# Redesigning a nanobody against a bacterial head-tail adaptor protein

Our target is a bacterial head-tail adaptor protein: MPAFSGALDLLFADPNLAQEAWHRDSEGQFTRIRIIMRRNDDVTTFGAARLVSETLRFDVRVSELPAPRPDEQILLGEETFLIQGEPIRDRERLIWTIEAAPA

Our starting binder is this nanobody, numbered sequentially: QVQLVESGGGLVQTGDSLRLSCAASGRTFDIVIMGWFRQAPGKERELVAAIEWSNGITYYADFAKGRFTISRDNAKNMLYLRMSSLKPEDTAVYYCAALGSGGTTLSASNFVYWGQGTQVTVSS

Structure prediction before any mutation:
């Protein structure tokens, strides 16, 4: 098997790195996904005036979520996030990077 | 196997409230998510609400938000649906259902265990 796809699946299976969430599409359908959350905030980037960003980045495998779109929802625990802008695929077309903000 | 038995349906008037109950028995340790579906005459079963069994996180169809509340009592293996501000379009058979291992959506096709249903009729 290709080394990158196998390593990717192991990454998303690791409970210390990835967690369960739901995607809800514009028609109301809920799909189970695993996401890796990356902070979009960096307090040191703007010095003392920096505010913590409410926007988060989620990585999700394309195989789990083939067509995420702006304004669809990511549900993580009791929190709901709205997808901001167009999701971005990586060079290998294996991962979506999705920016989302609290709904 | 898991057996599900609904109760609490009936005939009510517009604006009334009603509470549905579902008793689960059998191999209930395998339940991951429980939910309520409804089916009006001539329509497909549609999700009303779902709840994660272990942590209680809830999901609602748009028509249910603000009017319906799903809850559970793990100690008694009971699932509940409180319905308020009922409308004639809520008239349907309501089903209790449990999500099987490996389900990837909250569509009816992913739910493995089903009750026989309880009729709710809302008159104008």
């Amino acid at each position: 098997m290709p080394a990158f796809s196998g390593a990717l699946d192991l990454l998303f299976a690791d409970p210390n790195l990835a967690q369960e969430a739901w995607h809800r599409d514009s028609e109301g359908q809920f799909t189970r996904i695993r996401i890796i959350m990356r902070r979009n905030d960096d307090v040191t980037t703007f010095g003392a005036a920096r505010l913590v960003s409410e926007t988060l980045r989620f990585d999700v495998r394309v195989s789990e979520l083939p067509a995420p779109r702006p304004d669809e929802q990511i549900l993580l625990g009791e929190e709901t996030f709205l997808i901001q802008g167009e999701p971005i695929r990586d060079r290998e077309r294996l991962i979506w990077t999705i920016e989302a903000a609290p709904a | 196997q898991v057996q599900l038995v609904e109760s609490g349906g009936g005939l009510v008037q517009t604006g009334d409230s009603l509470r549905l109950s579902c008793a689960a028995s059998g191999r209930t340790f395998d339940i991951v998510i429980m939910g309520w579906f409804r089916q009006a005459p001539g329509k497909e079963r549609e999700l009303v609400a779902a709840i994660e069994w272990s942590n209680g996180i809830t999901y609602y169809a748009d028509f249910a938000k603000g009017r319906f509340t799903i809850s559970r009592d793990n100690a008694k293996n009971m699932l509940y649906l409180r319905m308020s501000s009922l409308k004639p379009e809520d008239t349907a058979v309501y089903y209790c259902a449990a999500l099987g291992s490996g389900g990837t959506t909250l569509s009816a096709s992913n739910f493995v265990y089903w009750g026989q249903g309880t009729q709710v009729t809302v008159s104008s």

The structures here are computed rather than measured, so take every binding outcome as a prediction.

## T58A and T104R

The T58A/T104R variant is predicted to bind more avidly than the starting nanobody. Binder Arg104 keeps threonine's backbone pairing with target Arg32, adds hydrogen bonding to that backbone, and forms a salt bridge with target Glu64. Binder position 58 makes no lasting contact either way, so the long, charged arginine is the likelier cause, though it isn't tested alone. This becomes our working design.

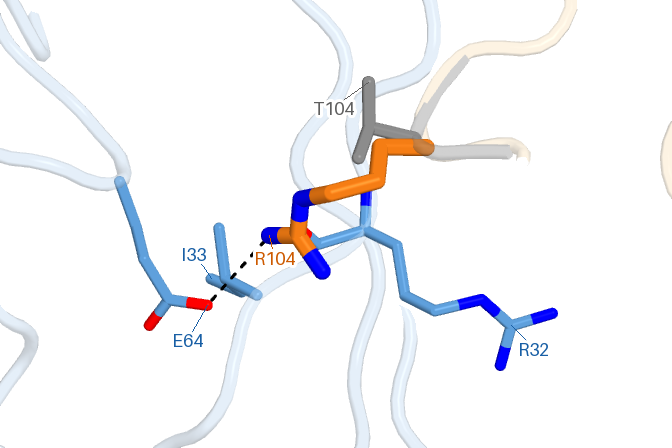
T104R beside target Arg32, Ile33 and Glu64, with the old side chain gray, the new one orange and target residues blue. Only one of the repeated predictions is pictured each time, with dashes for its possible hydrogen bonds; the discussion ignores those that don't recur across predictions.

## V32Y, I33A, S101P and L106F

The computed binding call for these substitutions is a gain. In CDR1, Tyr32 rests against target Arg32, which valine only grazed, while Ala33 gives up contact with target Trp22. In CDR3, the backbones of Pro101 and Gly103 now hydrogen-bond to Arg32, and Phe106 takes over leucine's contacts with target Trp22 and Phe30. Aromatic packing and a stiffer loop may both help. We carry all four forward.

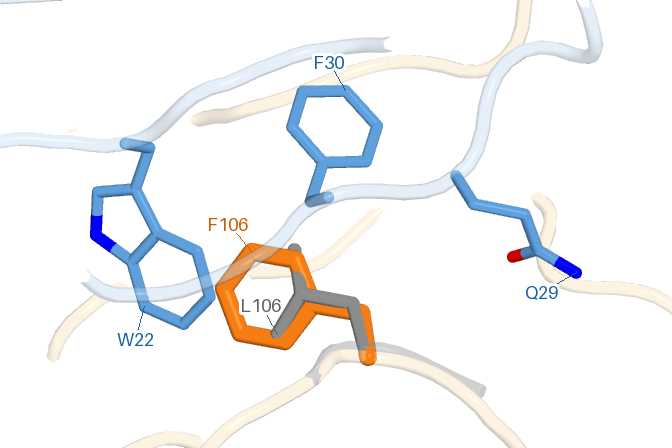
L106F beside target Trp22, Gln29 and Phe30.

## T105V and F106L

What this pair is predicted to do to binding is reduce it sharply. Binder Val105 settles against target Gln29, whereas threonine brushed Trp22, Phe30 and Thr31. Binder Leu106 keeps phenylalanine's partners, so the contacts hardly explain the drop. Perhaps a ring fits that aromatic patch better.

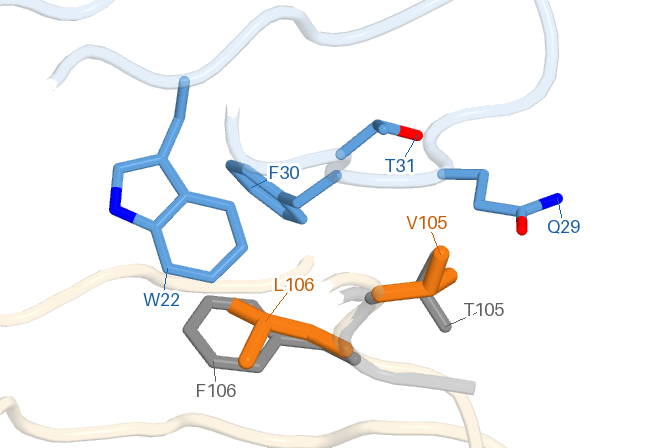
F106L and T105V beside target Trp22, Gln29, Phe30 and Thr31.

## Y32F and E52K

The modelled effect of Y32F/E52K on binding is strongly negative, and the variant cannot be placed reliably. In the working design, CDR2's Glu52 hydrogen-bonds to target Trp22, and lysine cannot accept such a bond. Binder Tyr32 also loses its hydroxyl, so either substitution could be responsible.

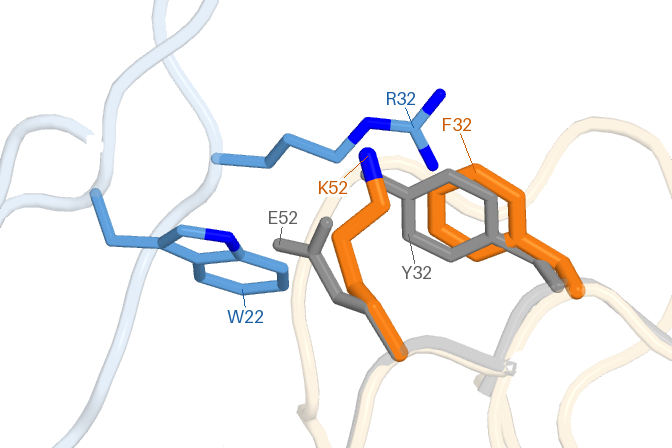
E52K and Y32F overlaid on the earlier pose, with target Trp22 and Arg32.

## Y32V, P101S, R104T and F106L

With these starting residues back in place, predicted binding is far weaker than for the working design. The backbone hydrogen bonds survive, and binder Thr105 gains packing against target Thr31. But Val32 only skims target Arg32, and Thr104 loses the salt bridge to target Glu64. Side chains seem to matter beyond the backbone pairing.

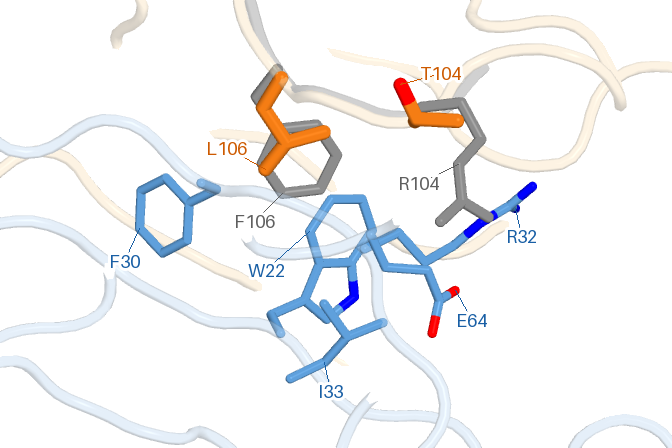
R104T and F106L beside target Trp22, Phe30, Arg32 and Glu64.

## R104E and T105I

This variant is expected to bind far less avidly than the working design, and it has no dependable bound arrangement. Glutamate at binder position 104 could repel target Glu64, which arginine attracted. The bulkier Ile105 next to it may contribute too.

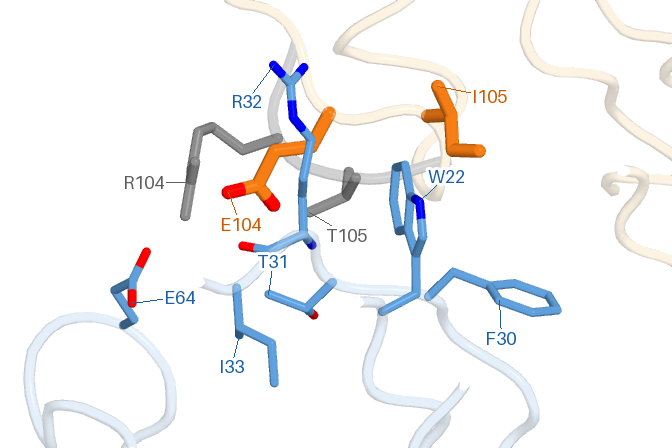
R104E and T105I overlaid on the earlier pose, with target Trp22, Phe30, Thr31, Arg32 and Glu64.

## I57R and R104D

The predicted binding call here is a large loss, with the binder's placement uncertain. Again an acid replaces the arginine that paired with target Glu64. Meanwhile, CDR2 gains a charge where Ile57 lay against target Gly77. We cannot separate the two.

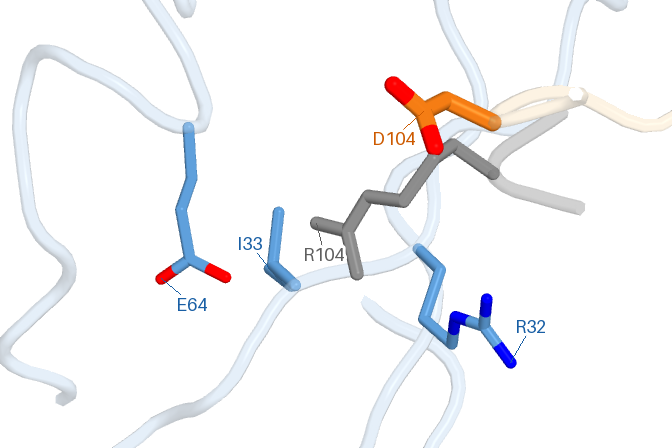
R104D with target Arg32, Ile33 and Glu64.

## Y32V, P101D, R104T and F106L

What this design does to computed binding is cut it steeply. Binder Asp101 makes the backbone hydrogen bond to target Arg32, as proline and serine do, so that bond doesn't require proline. As before, the binder loses Tyr32's packing, Arg104's salt bridge and Phe106's ring, and Thr105's closer contact with target Thr31 apparently cannot compensate.

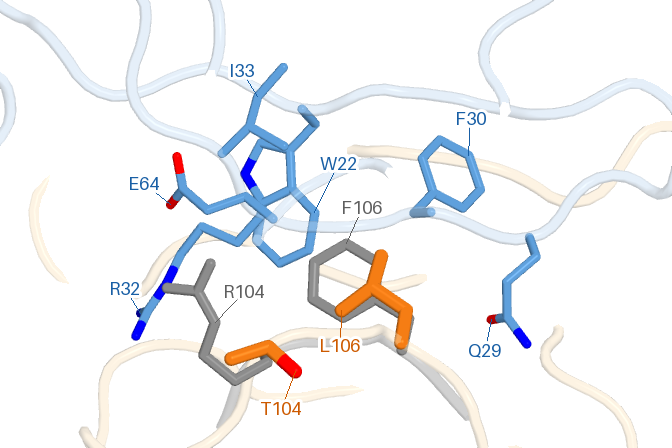
R104T and F106L among target Trp22, Phe30, Arg32 and Glu64.

## G100L and G102D

The predicted effect of these CDR3 substitutions on binding is positive. Neither glycine had a stable target contact. Now Leu100 just grazes target Arg32 and Asp102 still has no partner, so the contacts don't explain the gain. Replacing flexible glycines may steady the loop. Both join the working design, where Arg104 no longer shows its salt bridge to target Glu64.

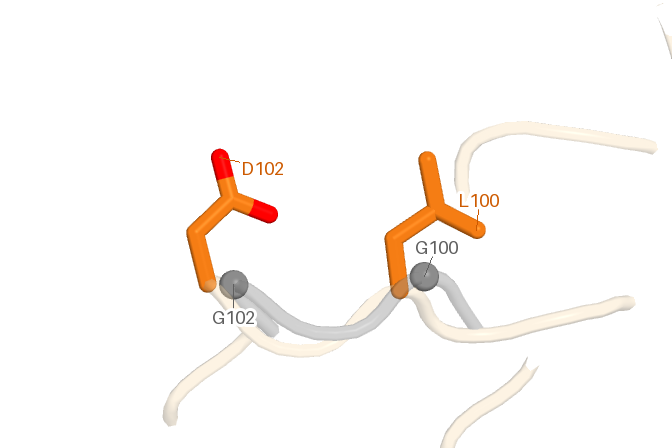
G100L and G102D, with no target residue near enough to draw.

## F106Y and S107N

With F106Y and S107N in place, binding is predicted to be much weaker, and no convincing complex emerges. Binder Phe106 sat against target Trp22 and Phe30, where an added hydroxyl might be costly to bury. Binder Ser107 only brushed target Gln29, but we cannot rule out its substitution.

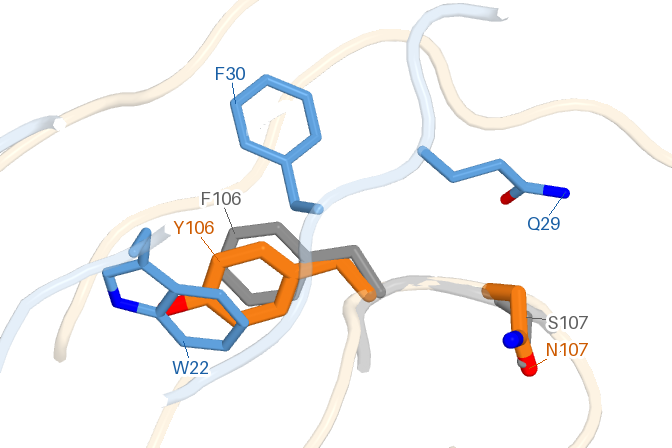
F106Y and S107N overlaid on the earlier pose, with target Trp22, Gln29 and Phe30.

## Y32D and L99Y

We expect this variant to bind much less avidly than the working design, and its position on the target is unresolved. Aspartate might look a natural partner for target Arg32, but it removes the binder ring that lay there. In CDR3, Tyr99 may crowd target Trp22, which leucine only lightly touched.

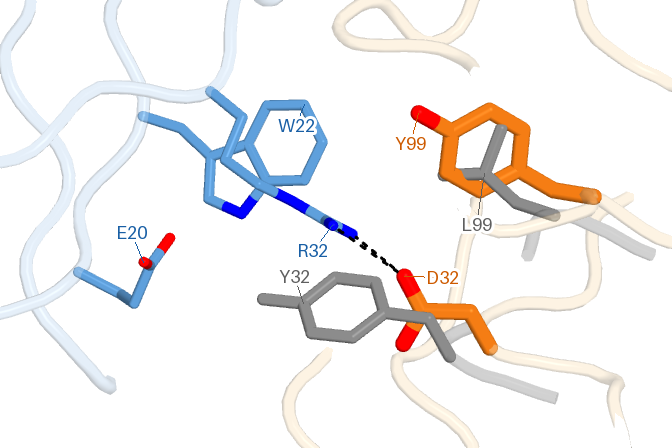
Y32D and L99Y with target Glu20, Trp22 and Arg32.

## R104Q and S107L

The computed call for R104Q/S107L is a loss of binding. Binder Gln104 keeps the backbone pairing with target Arg32 and removes a positive charge close to it, while Leu107 packs against target Gln29. Both look helpful, so the contacts leave this result unexplained.

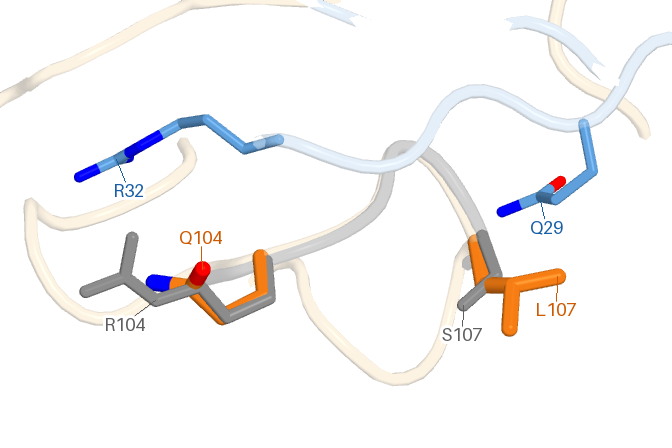
R104Q and S107L beside target Gln29 and Arg32.

## R104F and F106D

What these substitutions do to predicted binding is reduce it greatly, leaving no trustworthy pose. Both binder positions paired with the target's backbone. Asp106 would put a charge against target Trp22 and Phe30, probably a poor match, while Phe104 replaces a flexible, charged side chain with a bulky ring.

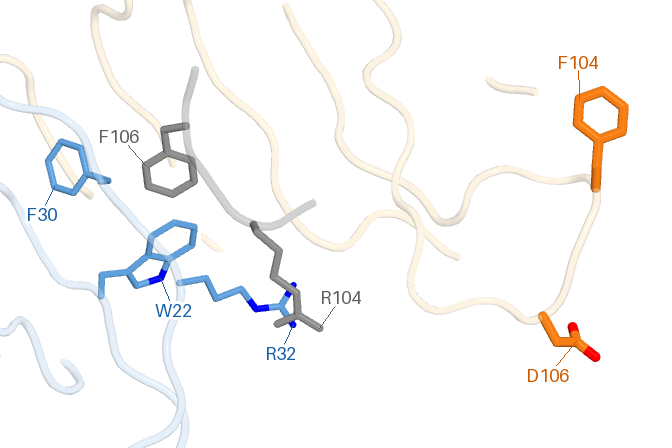
R104F and F106D overlaid on the earlier pose, with target Trp22, Phe30 and Arg32.

## I57L and P101T

The computed effect on binding is strongly negative, with no clear docking position. Leucine is a conservative replacement for binder Ile57, beside target Gly77. Losing Pro101 may matter more, by loosening CDR3 where it meets target Arg32.

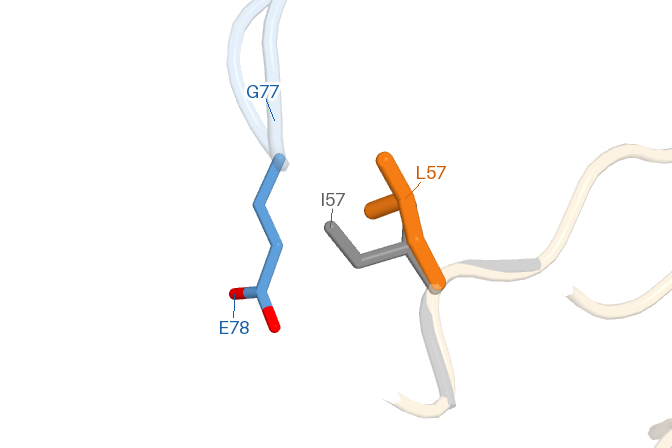
I57L overlaid on the earlier pose, with target Gly77 and Glu78.

## Y59I, L99M, P101L and G103N

With these four in place, modelled binding is far weaker and the pose is doubtful. CDR2 loses the Tyr59 ring that covered target Trp22, Phe30 and Leu75. The other substitutions could reshape CDR3, where Leu99 grazed target Trp22 and the Pro101 and Gly103 backbones held target Arg32. No single cause is isolated.

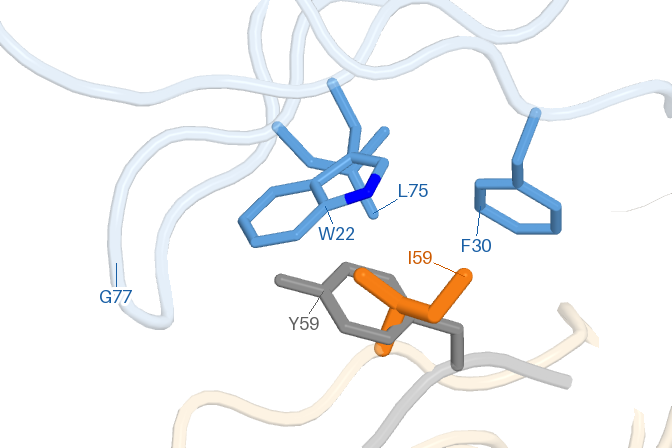
Y59I with target Trp22, Phe30, Leu75 and Gly77.

## Y32P, E52P, Y59D and R104K

This variant is predicted to bind far less avidly than the working design, without a settled pose. Lys104 preserves the charge, but the binder loses the rings of Tyr32 and Tyr59, along with Glu52, which hydrogen-bonded to target Trp22. We learn little about lysine itself.

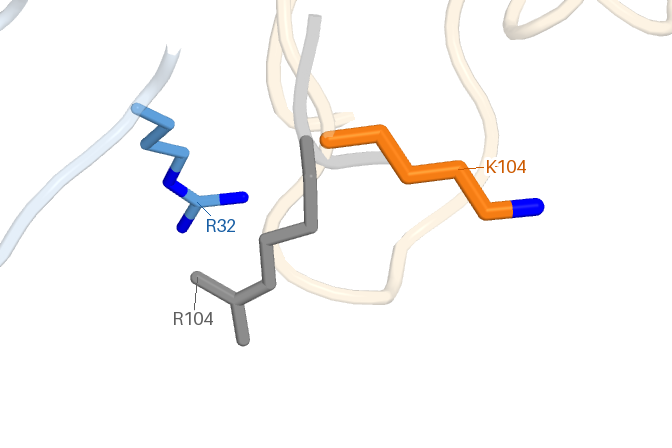
R104K overlaid on the earlier pose, with target Arg32.

## L99V and P101Y

The modelled binding call is a heavy loss, and we have no reliable new contacts to inspect. Valine shortens binder residue 99 near target Trp22, while tyrosine removes proline's constraint near target Arg32. A change in loop shape is again plausible.

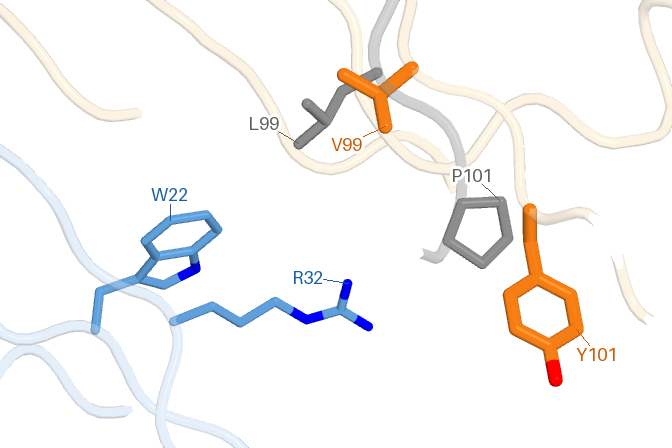
P101Y and L99V overlaid on the earlier pose, with target Trp22 and Arg32.

## L100F and P101L

What this pair is expected to do to binding is weaken it severely, with no credible placement. Both enlarge binder side chains near target Arg32. Every design that replaces Pro101 fares much worse, which suggests its rigidity matters, although it never changes alone.

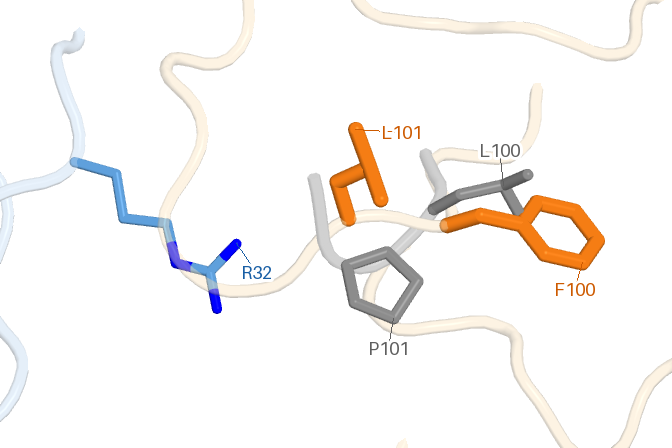
L100F and P101L overlaid on the earlier pose, with target Arg32.

## I57L and Y59F

The predicted effect of I57L/Y59F on binding is about neutral. Binder Phe59 still covers target Trp22, Phe30 and Leu75, so the hydroxyl seems dispensable. Leu57 reaches target Glu78 as well as Gly77, and binder Thr105 leans on target Thr31. Since Leu57 is tolerated here, P101T looks the likelier cause of the I57L/P101T loss. We keep the working design.

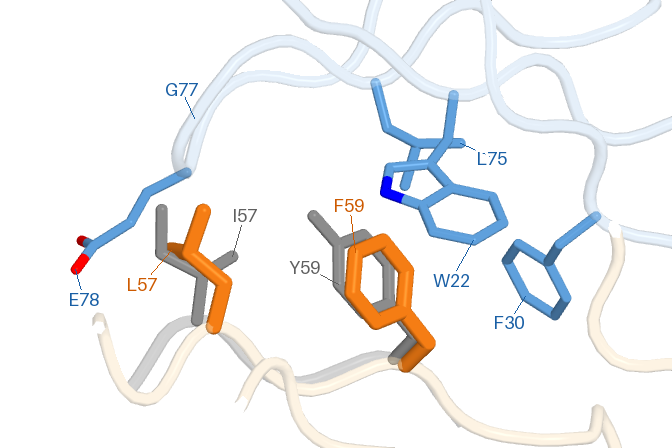
Y59F and I57L beside target Trp22, Phe30, Leu75, Gly77 and Glu78.

## What this target wants

The best design carries V32Y, I33A, T58A, G100L, S101P, G102D, T104R and L106F. It is predicted to bind far better than the start, with moderate confidence in its interface.

Here is its sequence: QVQLVESGGGLVQTGDSLRLSCAASGRTFDIYAMGWFRQAPGKERELVAAIEWSNGIAYYADFAKGRFTISRDNAKNMLYLRMSSLKPEDTAVYYCAALLPDGRTFSASNFVYWGQGTQVTVSS

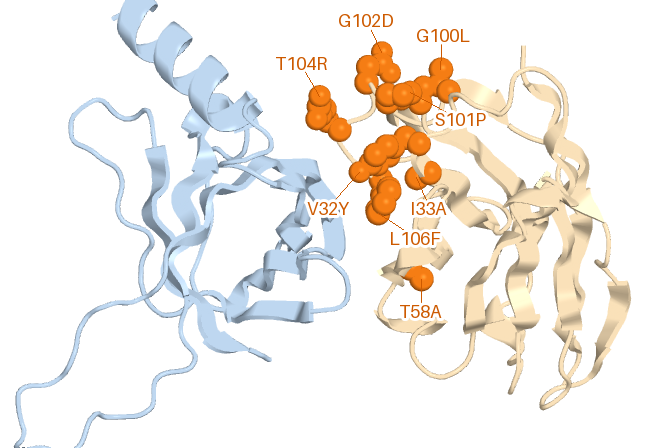
The final complex, with the target pale blue, the binder pale orange and side chains that differ from the start as orange spheres.

The predictions favor covering target Trp22 and Phe30 with rings: phenylalanine at binder position 106, and tyrosine or phenylalanine at 59. Around them, binder Leu47 meets Phe30, Glu52 hydrogen-bonds to Trp22, and isoleucine or leucine at 57 lies against target Gly77. In the framework, Asp62 and the Tyr60 backbone hold target Arg24.

At target Arg32, they favor packing from binder Tyr32 and backbone hydrogen bonds from Pro101, Gly103 and Arg104, in a loop that also carries Leu100 and Asp102.

Because the substitutions come in groups, the warnings are inferences. The predictions favor avoiding acids at binder positions 32, 59, 104 and 106, and they argue against losing Glu52, Pro101 or the rings at 32, 59 and 106.